# Antibody mutations against a DUF4189 domain-containing protein

The target is a DUF4189 domain-containing protein from Microcoleaceae.

Target sequence: MKTISFFSLVIGTSTTVFLATPAFADWAAIAYSRTSGRHGAVAERSTSQEAAKSAINTCGKADCEVIAIDNTACIAVAADRNGTVGAASHPKWASDAAKMAVSNCNRTAKGYCQVISSICSNGGSSR

Starting antibody Fv, numbered sequentially along each chain: VH: DVQLQESGPGLVKPSQSLSLTCTVTGYSIEGNNYLNWIRQFPGNELEWMGYIDYDGSAYYNPSLKSRISITRDTSKNQFFLQLNPVTTEDTATYYCARAGSLPGNFDYWGQGTLVTVSA VL: DIKMTQSPSLMSASPGEKVTMTCSASSSVDLIYWYQQKPRSSPKPWIYLAAILQSGVPARFSGSGSGTSYSLTISSMEAEDAATYYCQQANKRSATFGAGTKLEIK

Predicted complex (target, then binder):
Amino acid sequence: MKTISFFSLVIGTSTTVFLATPAFADWAAIAYSRTSGRHGAVAERSTSQEAAKSAINTCGKADCEVIAIDNTACIAVAADRNGTVGAASHPKWASDAAKMAVSNCNRTAKGYCQVISSICSNGGSSR
Amino acid sequence: DVQLQESGPGLVKPSQSLSLTCTVTGYSIEGNNYLNWIRQFPGNELEWMGYIDYDGSAYYNPSLKSRISITRDTSKNQFFLQLNPVTTEDTATYYCARAGSLPGNFDYWGQGTLVTVSA
Amino acid sequence: DIKMTQSPSLMSASPGEKVTMTCSASSSVDLIYWYQQKPRSSPKPWIYLAAILQSGVPARFSGSGSGTSYSLTISSMEAEDAATYYCQQANKRSATFGAGTKLEIK
Repeated sequence: MKTISFFSLVIGTSTTVFLATPAFADWAAIAYSRTSGRHGAVAERSTSQEAAKSAINTCGKADCEVIAIDNTACIAVAADRNGTVGAASHPKWASDAAKMAVSNCNRTAKGYCQVISSICSNGGSSR
Repeated sequence: DVQLQESGPGLVKPSQSLSLTCTVTGYSIEGNNYLNWIRQFPGNELEWMGYIDYDGSAYYNPSLKSRISITRDTSKNQFFLQLNPVTTEDTATYYCARAGSLPGNFDYWGQGTLVTVSA
Repeated sequence: DIKMTQSPSLMSASPGEKVTMTCSASSSVDLIYWYQQKPRSSPKPWIYLAAILQSGVPARFSGSGSGTSYSLTISSMEAEDAATYYCQQANKRSATFGAGTKLEIK
């Protein structure tokens, strides 16, 4: 939906070349390894696949798995030391996403979940 | 080891109610997940029916909204499908499935149960 | 309402052939998943987020695409790859499946 358009005009021809390059670098993702506790968090990616692959690469373990991904909100992941995870999003605030992720994780853990990472997409979500 | 298993009657008469149970083992249904019902028609088309999330809120495919209810019993670690009323066009294999923290990523499926709707 | 169209509905391949099947959406979609289903079995998760292989999926599989056009590729067909493959889009509140591509071994 957000579009940046370039117009290039080649002088001396009747052909007008438009280079319309929509730049949607809104995707954020968080990956986590349940066995090692490593994570990867990225933002400002143009596609969900790019965000996911970058997060997994940053996470750096064979069992890294994307736990949260979004292009319009802040996201967060929480975990305990036993491999319980929780995730959440919030349209505006990373801190609220983090609180919600801890709450979600603690539903099935013994209340020892801590924030692993939180990060915001810059997708222009309005309130 | 996460397992989901469907149970319920295999034969239902038209105009009656279809009720199915999904029993979940190896994972708490109050965990960070989305618990879904998905059906597969004769001819193999798959249809997502709806889910119940970890806080008990249910969301339905609009095509089924007036006929579907998804509920859960956290003490038994089970969730349920009710479809009422049914017609012969509801004959399908019914799956329960989990989506983890990514909605729509169905990472665990039950074995499926065939429900035939016949007069 | 997003419609997912898979093409072809049926295809055959000999061992060692490269296989590509497509999944098209009626409007731009964000999250795409692929499932493999063999007869008398439930669908198995195969590729998530368009391009990431599920654990245990052979490396000869890959997924790609964006916007309205996605594909699943097998770099070198093996007999065990004969199955029906479904694509599926998700948004925050719903999911829609394609009709499937049945892949047979020659």

All structures, and all verdicts on whether binding rises, falls or holds, are computed rather than measured.

## Round 1

Is heavy-chain Y54R + light-chain L31F + Y48N predicted to strengthen binding?

Result: No, predicted binding is far weaker, with no reliable pose. In the template (the best design so far), heavy-chain Y54 lies against target N104 and R107. Light-chain L31 touches target W27, while framework Y48 packs against target V66 and hydrogen-bonds to its backbone. Arginine may repel R107 and asparagine may fall short of V66, but neither is tested alone.

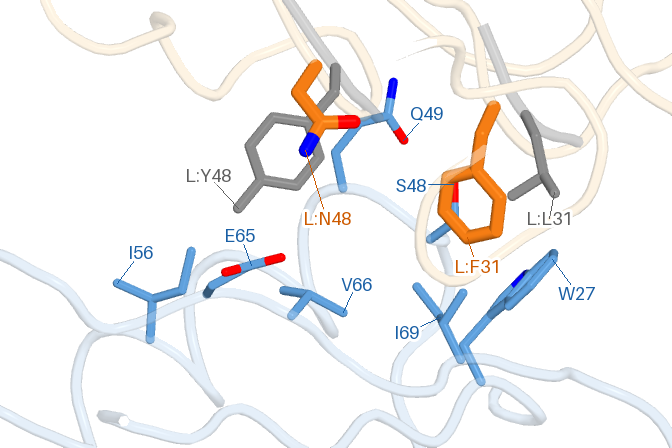
Light-chain L31F + Y48N, laid onto the template's pose near target W27 and V66, with old side chains gray, new ones orange and target residues blue. In every panel, a dashed line is a polar contact in that particular model; the description keeps to bonds found in a majority of the models.

## Round 2

Would dropping heavy-chain S101I + light-chain D30E + A50Q mean missing a better binder?

Result: No, predicted binding declines sharply, and placement becomes uncertain. The template's heavy-chain S101 hydrogen-bonds to the backbone of target I67, light-chain D30 meets target W27 and S48, and light-chain A50 rests against target Q49. Each replacement is larger, so crowding is plausible.

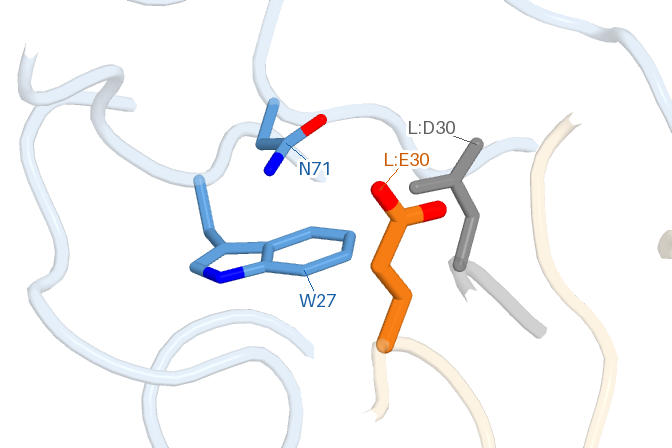
Light-chain D30E beside target W27 and N71.

## Round 3

Is heavy-chain G31N + Y54F predicted to strengthen or weaken binding?

Result: Predicted to weaken it greatly, leaving no dependable pose. In the template, G31 only grazes target T108, and Y54 packs against the same helix. Losing glycine's flexibility or tyrosine's hydroxyl could matter, but the contacts do not settle it.

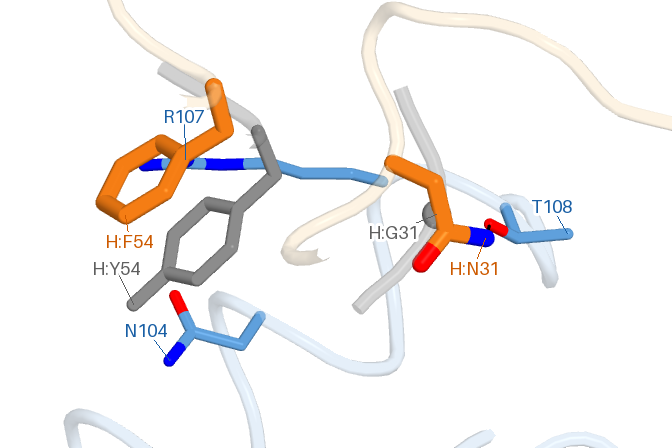
Heavy-chain G31N + Y54F with target N104, R107 and T108.

## Round 4

How does heavy-chain E30Q + S101T + light-chain L49Y rate for predicted affinity?

Result: Strongly negative, most likely, and the complex cannot be modelled reliably. The template's heavy-chain E30 brushes target R107 and T108. Threonine keeps the hydroxyl of S101 but adds a branch beside target I67. Light-chain L49 sits against target A52 and V66, where tyrosine may be too bulky.

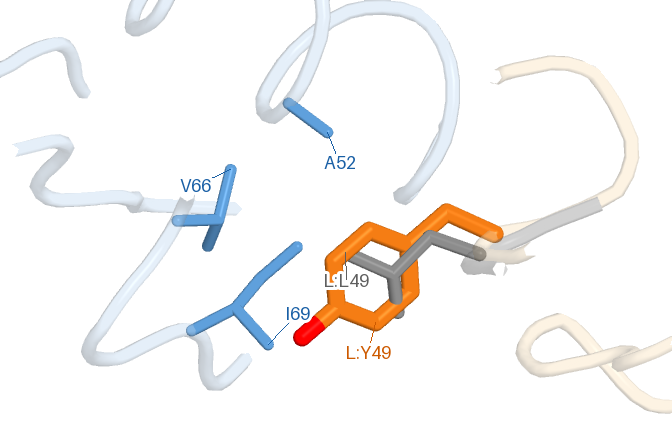
Light-chain L49Y with target A52, V66 and I69.

## Round 5

Does heavy-chain D107K strengthen predicted binding?

Result: Yes, it does. D107, in CDR-H3, has no lasting target contact, whereas lysine forms a salt bridge with target E65. Placing a long, positive side chain near this acidic residue probably explains the gain, even though heavy-chain N32 loses touch with target G86. This variant becomes the template.

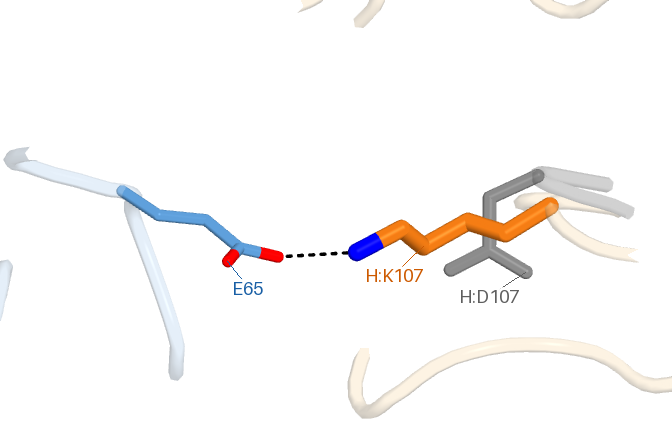
Heavy-chain D107K with target E65.

## Round 6

Would setting aside light-chain Y48L mean missing a better binder?

Result: No, predicted binding falls steeply. Leucine keeps neither tyrosine's packing on target V66 nor its hydrogen bond to that backbone. Light-chain L49 also loses target A52 and V66, and heavy-chain L102 loses target A68, although heavy-chain P103 gains target I69. Tyrosine's reach and hydroxyl appear to secure this region.

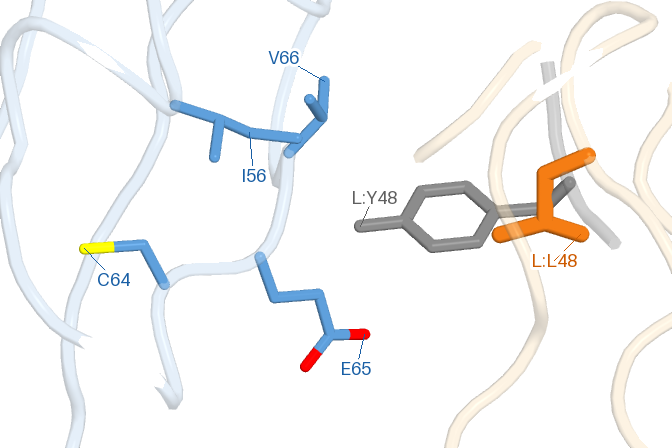
Light-chain Y48L with target I56, E65 and V66.

## Round 7

Is light-chain L31F + A51S + A90G expected to strengthen or weaken binding?

Result: Predicted to strengthen it. In the current template L31 merely skims target I69, but phenylalanine packs against target W27, S48 and I69. Position 51 keeps target K53 and gives up Q49, while position 90 makes no steady contact either way. Light-chain Y70 replaces G65 in hydrogen-bonding to target Q49, and heavy-chain L102 loses target A68.

The ring's broader packing is a plausible cause, but it is not isolated, and L31F also appears in the weaker round 1 combination. All three mutations enter the template.

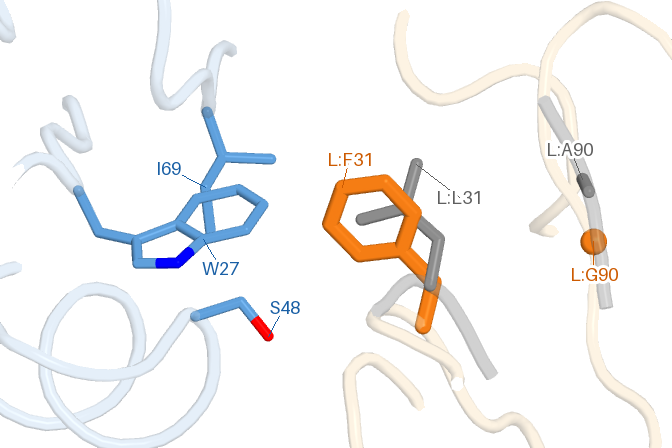
Light-chain L31F + A90G with target W27, S48 and I69.

## Round 8

Is heavy-chain E30T positive, negative or null for predicted affinity?

Result: Null, most likely. Glutamate lightly touches target R107 and T108, and threonine grazes only R107. Elsewhere, light-chain L49 picks up target I69. The charge at this CDR-H1 position seems to contribute little, and the template stays unchanged.

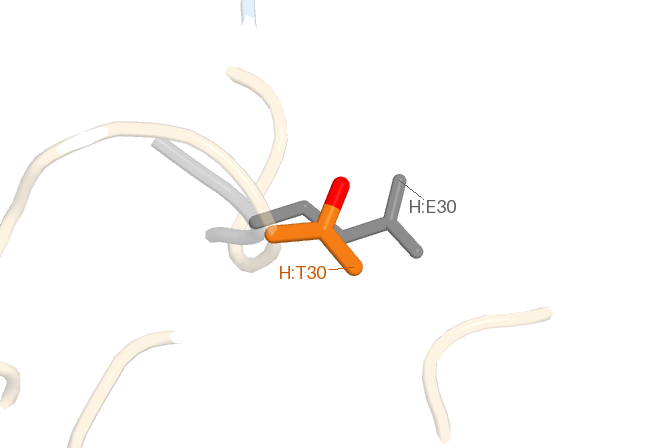
Heavy-chain E30T, with no target residue close enough to draw.

## Round 9

Does light-chain D30F + F31W + Y48R improve modelled binding?

Result: No, predicted binding gets much weaker, and no clear pose emerges. The template's D30 and F31 both lie against target W27, where two enlarged side chains may compete for room. Arginine also replaces the tyrosine that holds target V66. Any of these could be responsible.

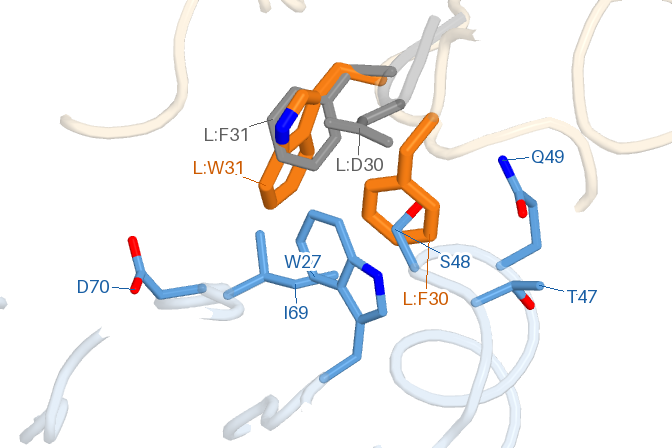
Light-chain D30F + F31W, laid onto the template's pose near target W27, S48 and I69.

## Round 10

Would discarding heavy-chain G31W + light-chain F31L mean overlooking a better binder?

Result: No, predicted binding drops heavily, and the pose is unresolved. Tryptophan adds great bulk where the template's heavy-chain G31 skirts target R107 and T108. Leucine removes the light-chain ring that meets target W27, S48 and I69. Since earlier templates dock with that leucine, suspicion leans toward tryptophan, without proof.

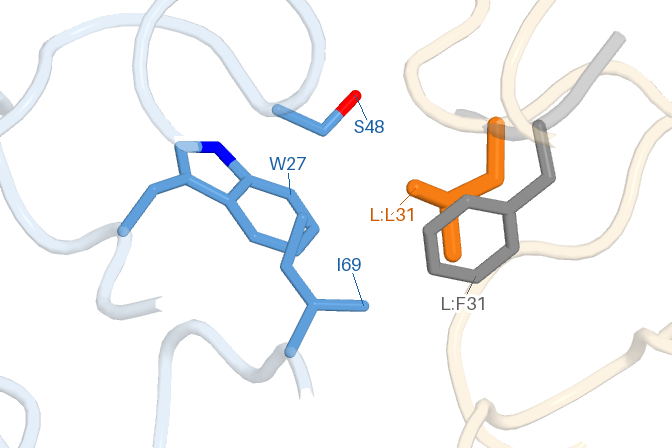
Light-chain F31L with target W27, S48 and I69.

## Round 11

Is heavy-chain G31A + light-chain F31H + L49F predicted to tighten or loosen binding?

Result: Predicted to loosen it greatly, with no trustworthy placement. Alanine restricts the heavy-chain loop near target T108, histidine offers target W27 and I69 a more polar ring, and phenylalanine brings bulk toward target A52 and V66. Each could disturb the template's fit, but their effects cannot be separated.

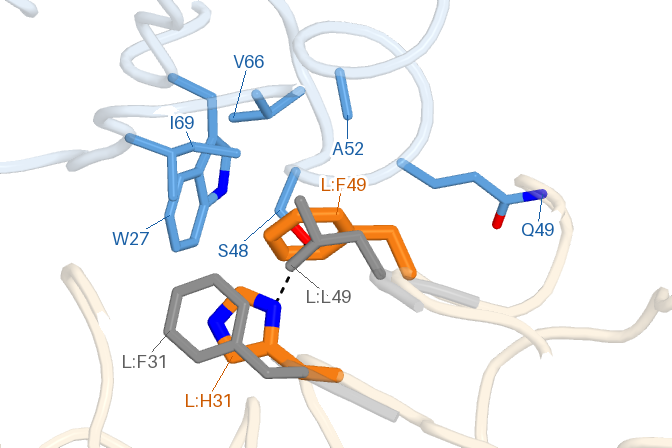
Light-chain F31H + L49F with target W27, A52, V66 and I69.

## Round 12

How does heavy-chain L102F + light-chain S51K rate for expected affinity?

Result: Strongly negative, most likely, and the antibody docks differently. Heavy-chain L102 brushes target V66, I67 and I69, whereas F102 packs against I67 and G86. Light-chain K51 leaves target K53 to touch W27, form a salt bridge with D70 and hydrogen-bond to N71. Repulsion between the lysines may encourage the shift, and the new contacts apparently do not compensate.

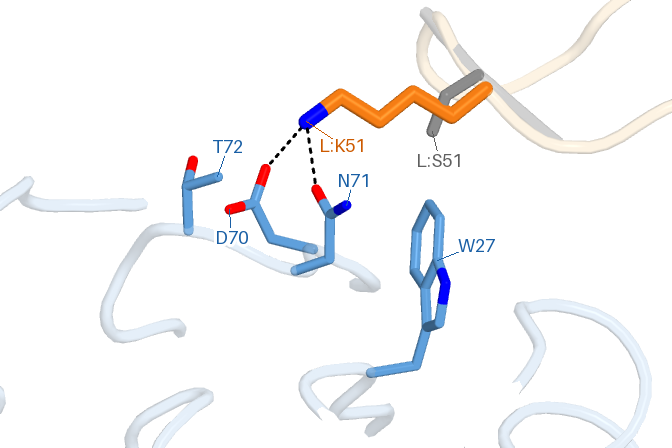
Light-chain S51K, with the template laid onto the variant's pose near target W27, D70 and N71.

## Round 13

Does heavy-chain E30T + N32Q strengthen predicted binding?

Result: Yes, the model favors it. N32 packs against target N104, and the longer glutamine keeps that contact while also packing against target A87 and hydrogen-bonding to its backbone. Position 30 goes from glancing contact to a backbone hydrogen bond with target R107, which also gains a salt bridge from heavy-chain D55.

Because E30T alone changes little on this template, N32Q probably drives the gain, by itself or together with threonine. Both enter the template.

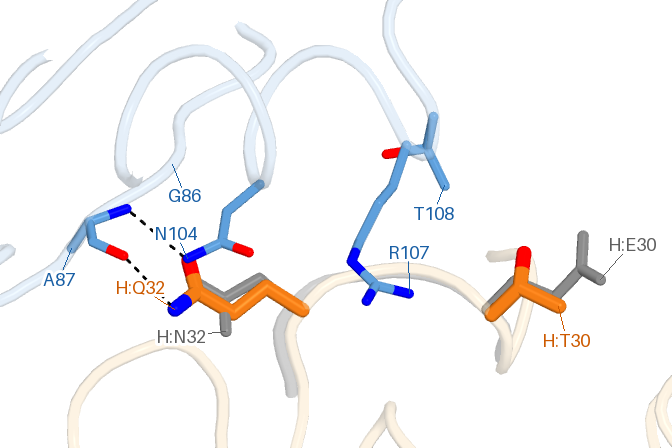
Heavy-chain E30T + N32Q with target A87, N104 and R107.

## Round 14

On this template, would passing over light-chain Y48L mean missing a better binder?

Result: No, predicted binding declines. Leucine again loses hold of target V66, light-chain L49 loses target A52 and V66, and heavy-chain S101 loses its hydrogen bond to target I67. Heavy-chain L102 and P103 gain packing on target V66 and I69, respectively, and light-chain S51 hydrogen-bonds to target K53. These gains seem insufficient to replace the tyrosine.

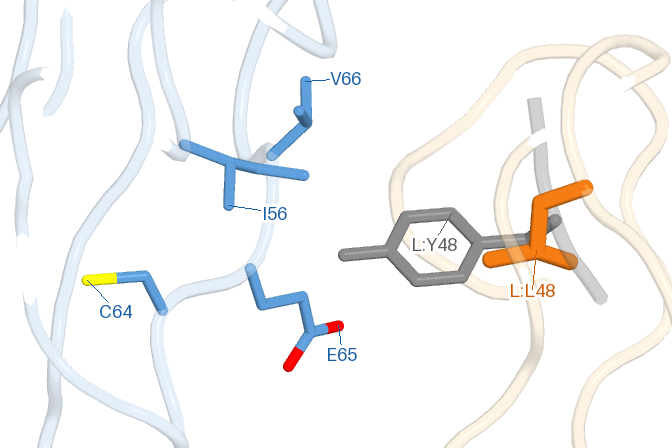
Light-chain Y48L with target I56, E65 and V66.

## The final design

The best design comes from round 13 and carries heavy-chain E30T + N32Q + D107K and light-chain L31F + A51S + A90G. It is predicted to bind far better than the start, with a confidently modelled interface.

Final sequence: VH: DVQLQESGPGLVKPSQSLSLTCTVTGYSITGQNYLNWIRQFPGNELEWMGYIDYDGSAYYNPSLKSRISITRDTSKNQFFLQLNPVTTEDTATYYCARAGSLPGNFKYWGQGTLVTVSA VL: DIKMTQSPSLMSASPGEKVTMTCSASSSVDFIYWYQQKPRSSPKPWIYLASILQSGVPARFSGSGSGTSYSLTISSMEAEDAATYYCQQGNKRSATFGAGTKLEIK

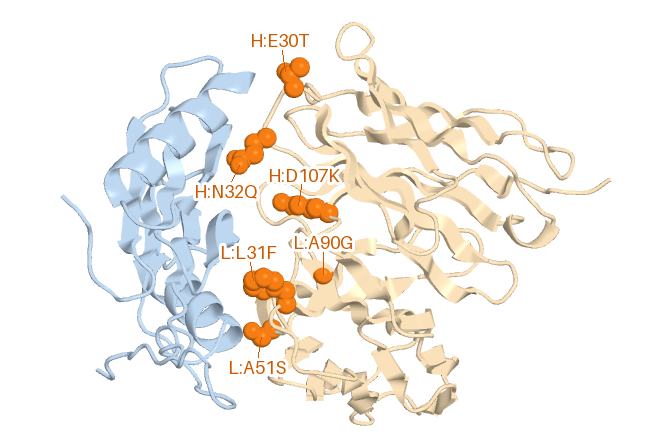
The whole final complex, with the target pale blue, the antibody pale orange and side chains that differ from the start as orange spheres.

## What this target wants

Along the target strand from E65 to I69, the predictions favor a positive charge at heavy-chain 107 facing E65, tyrosine at light-chain 48 holding V66, and a small hydroxyl side chain at heavy-chain 101 beside I67. The first two have the firmest support, from single mutations.

Around target W27 and the helix from S48 to I56, they favor light-chain D30 and a phenylalanine at 31, small residues at 50 and 51, and aliphatic packing from L49 and I52. Near target A87, N104 and R107, they favor the long amide of heavy-chain Q32, with Y54 packing against the arginine and D55 pairing with its charge.

The predictions argue most clearly against shortening light-chain Y48 to leucine. They also discourage replacing heavy-chain G31, Y54 or S101, putting aromatic rings at light-chain 49 or heavy-chain 102, enlarging light-chain D30, or placing lysine at light-chain 51. These latter cautions are tentative, because each mutation is tried only in combination.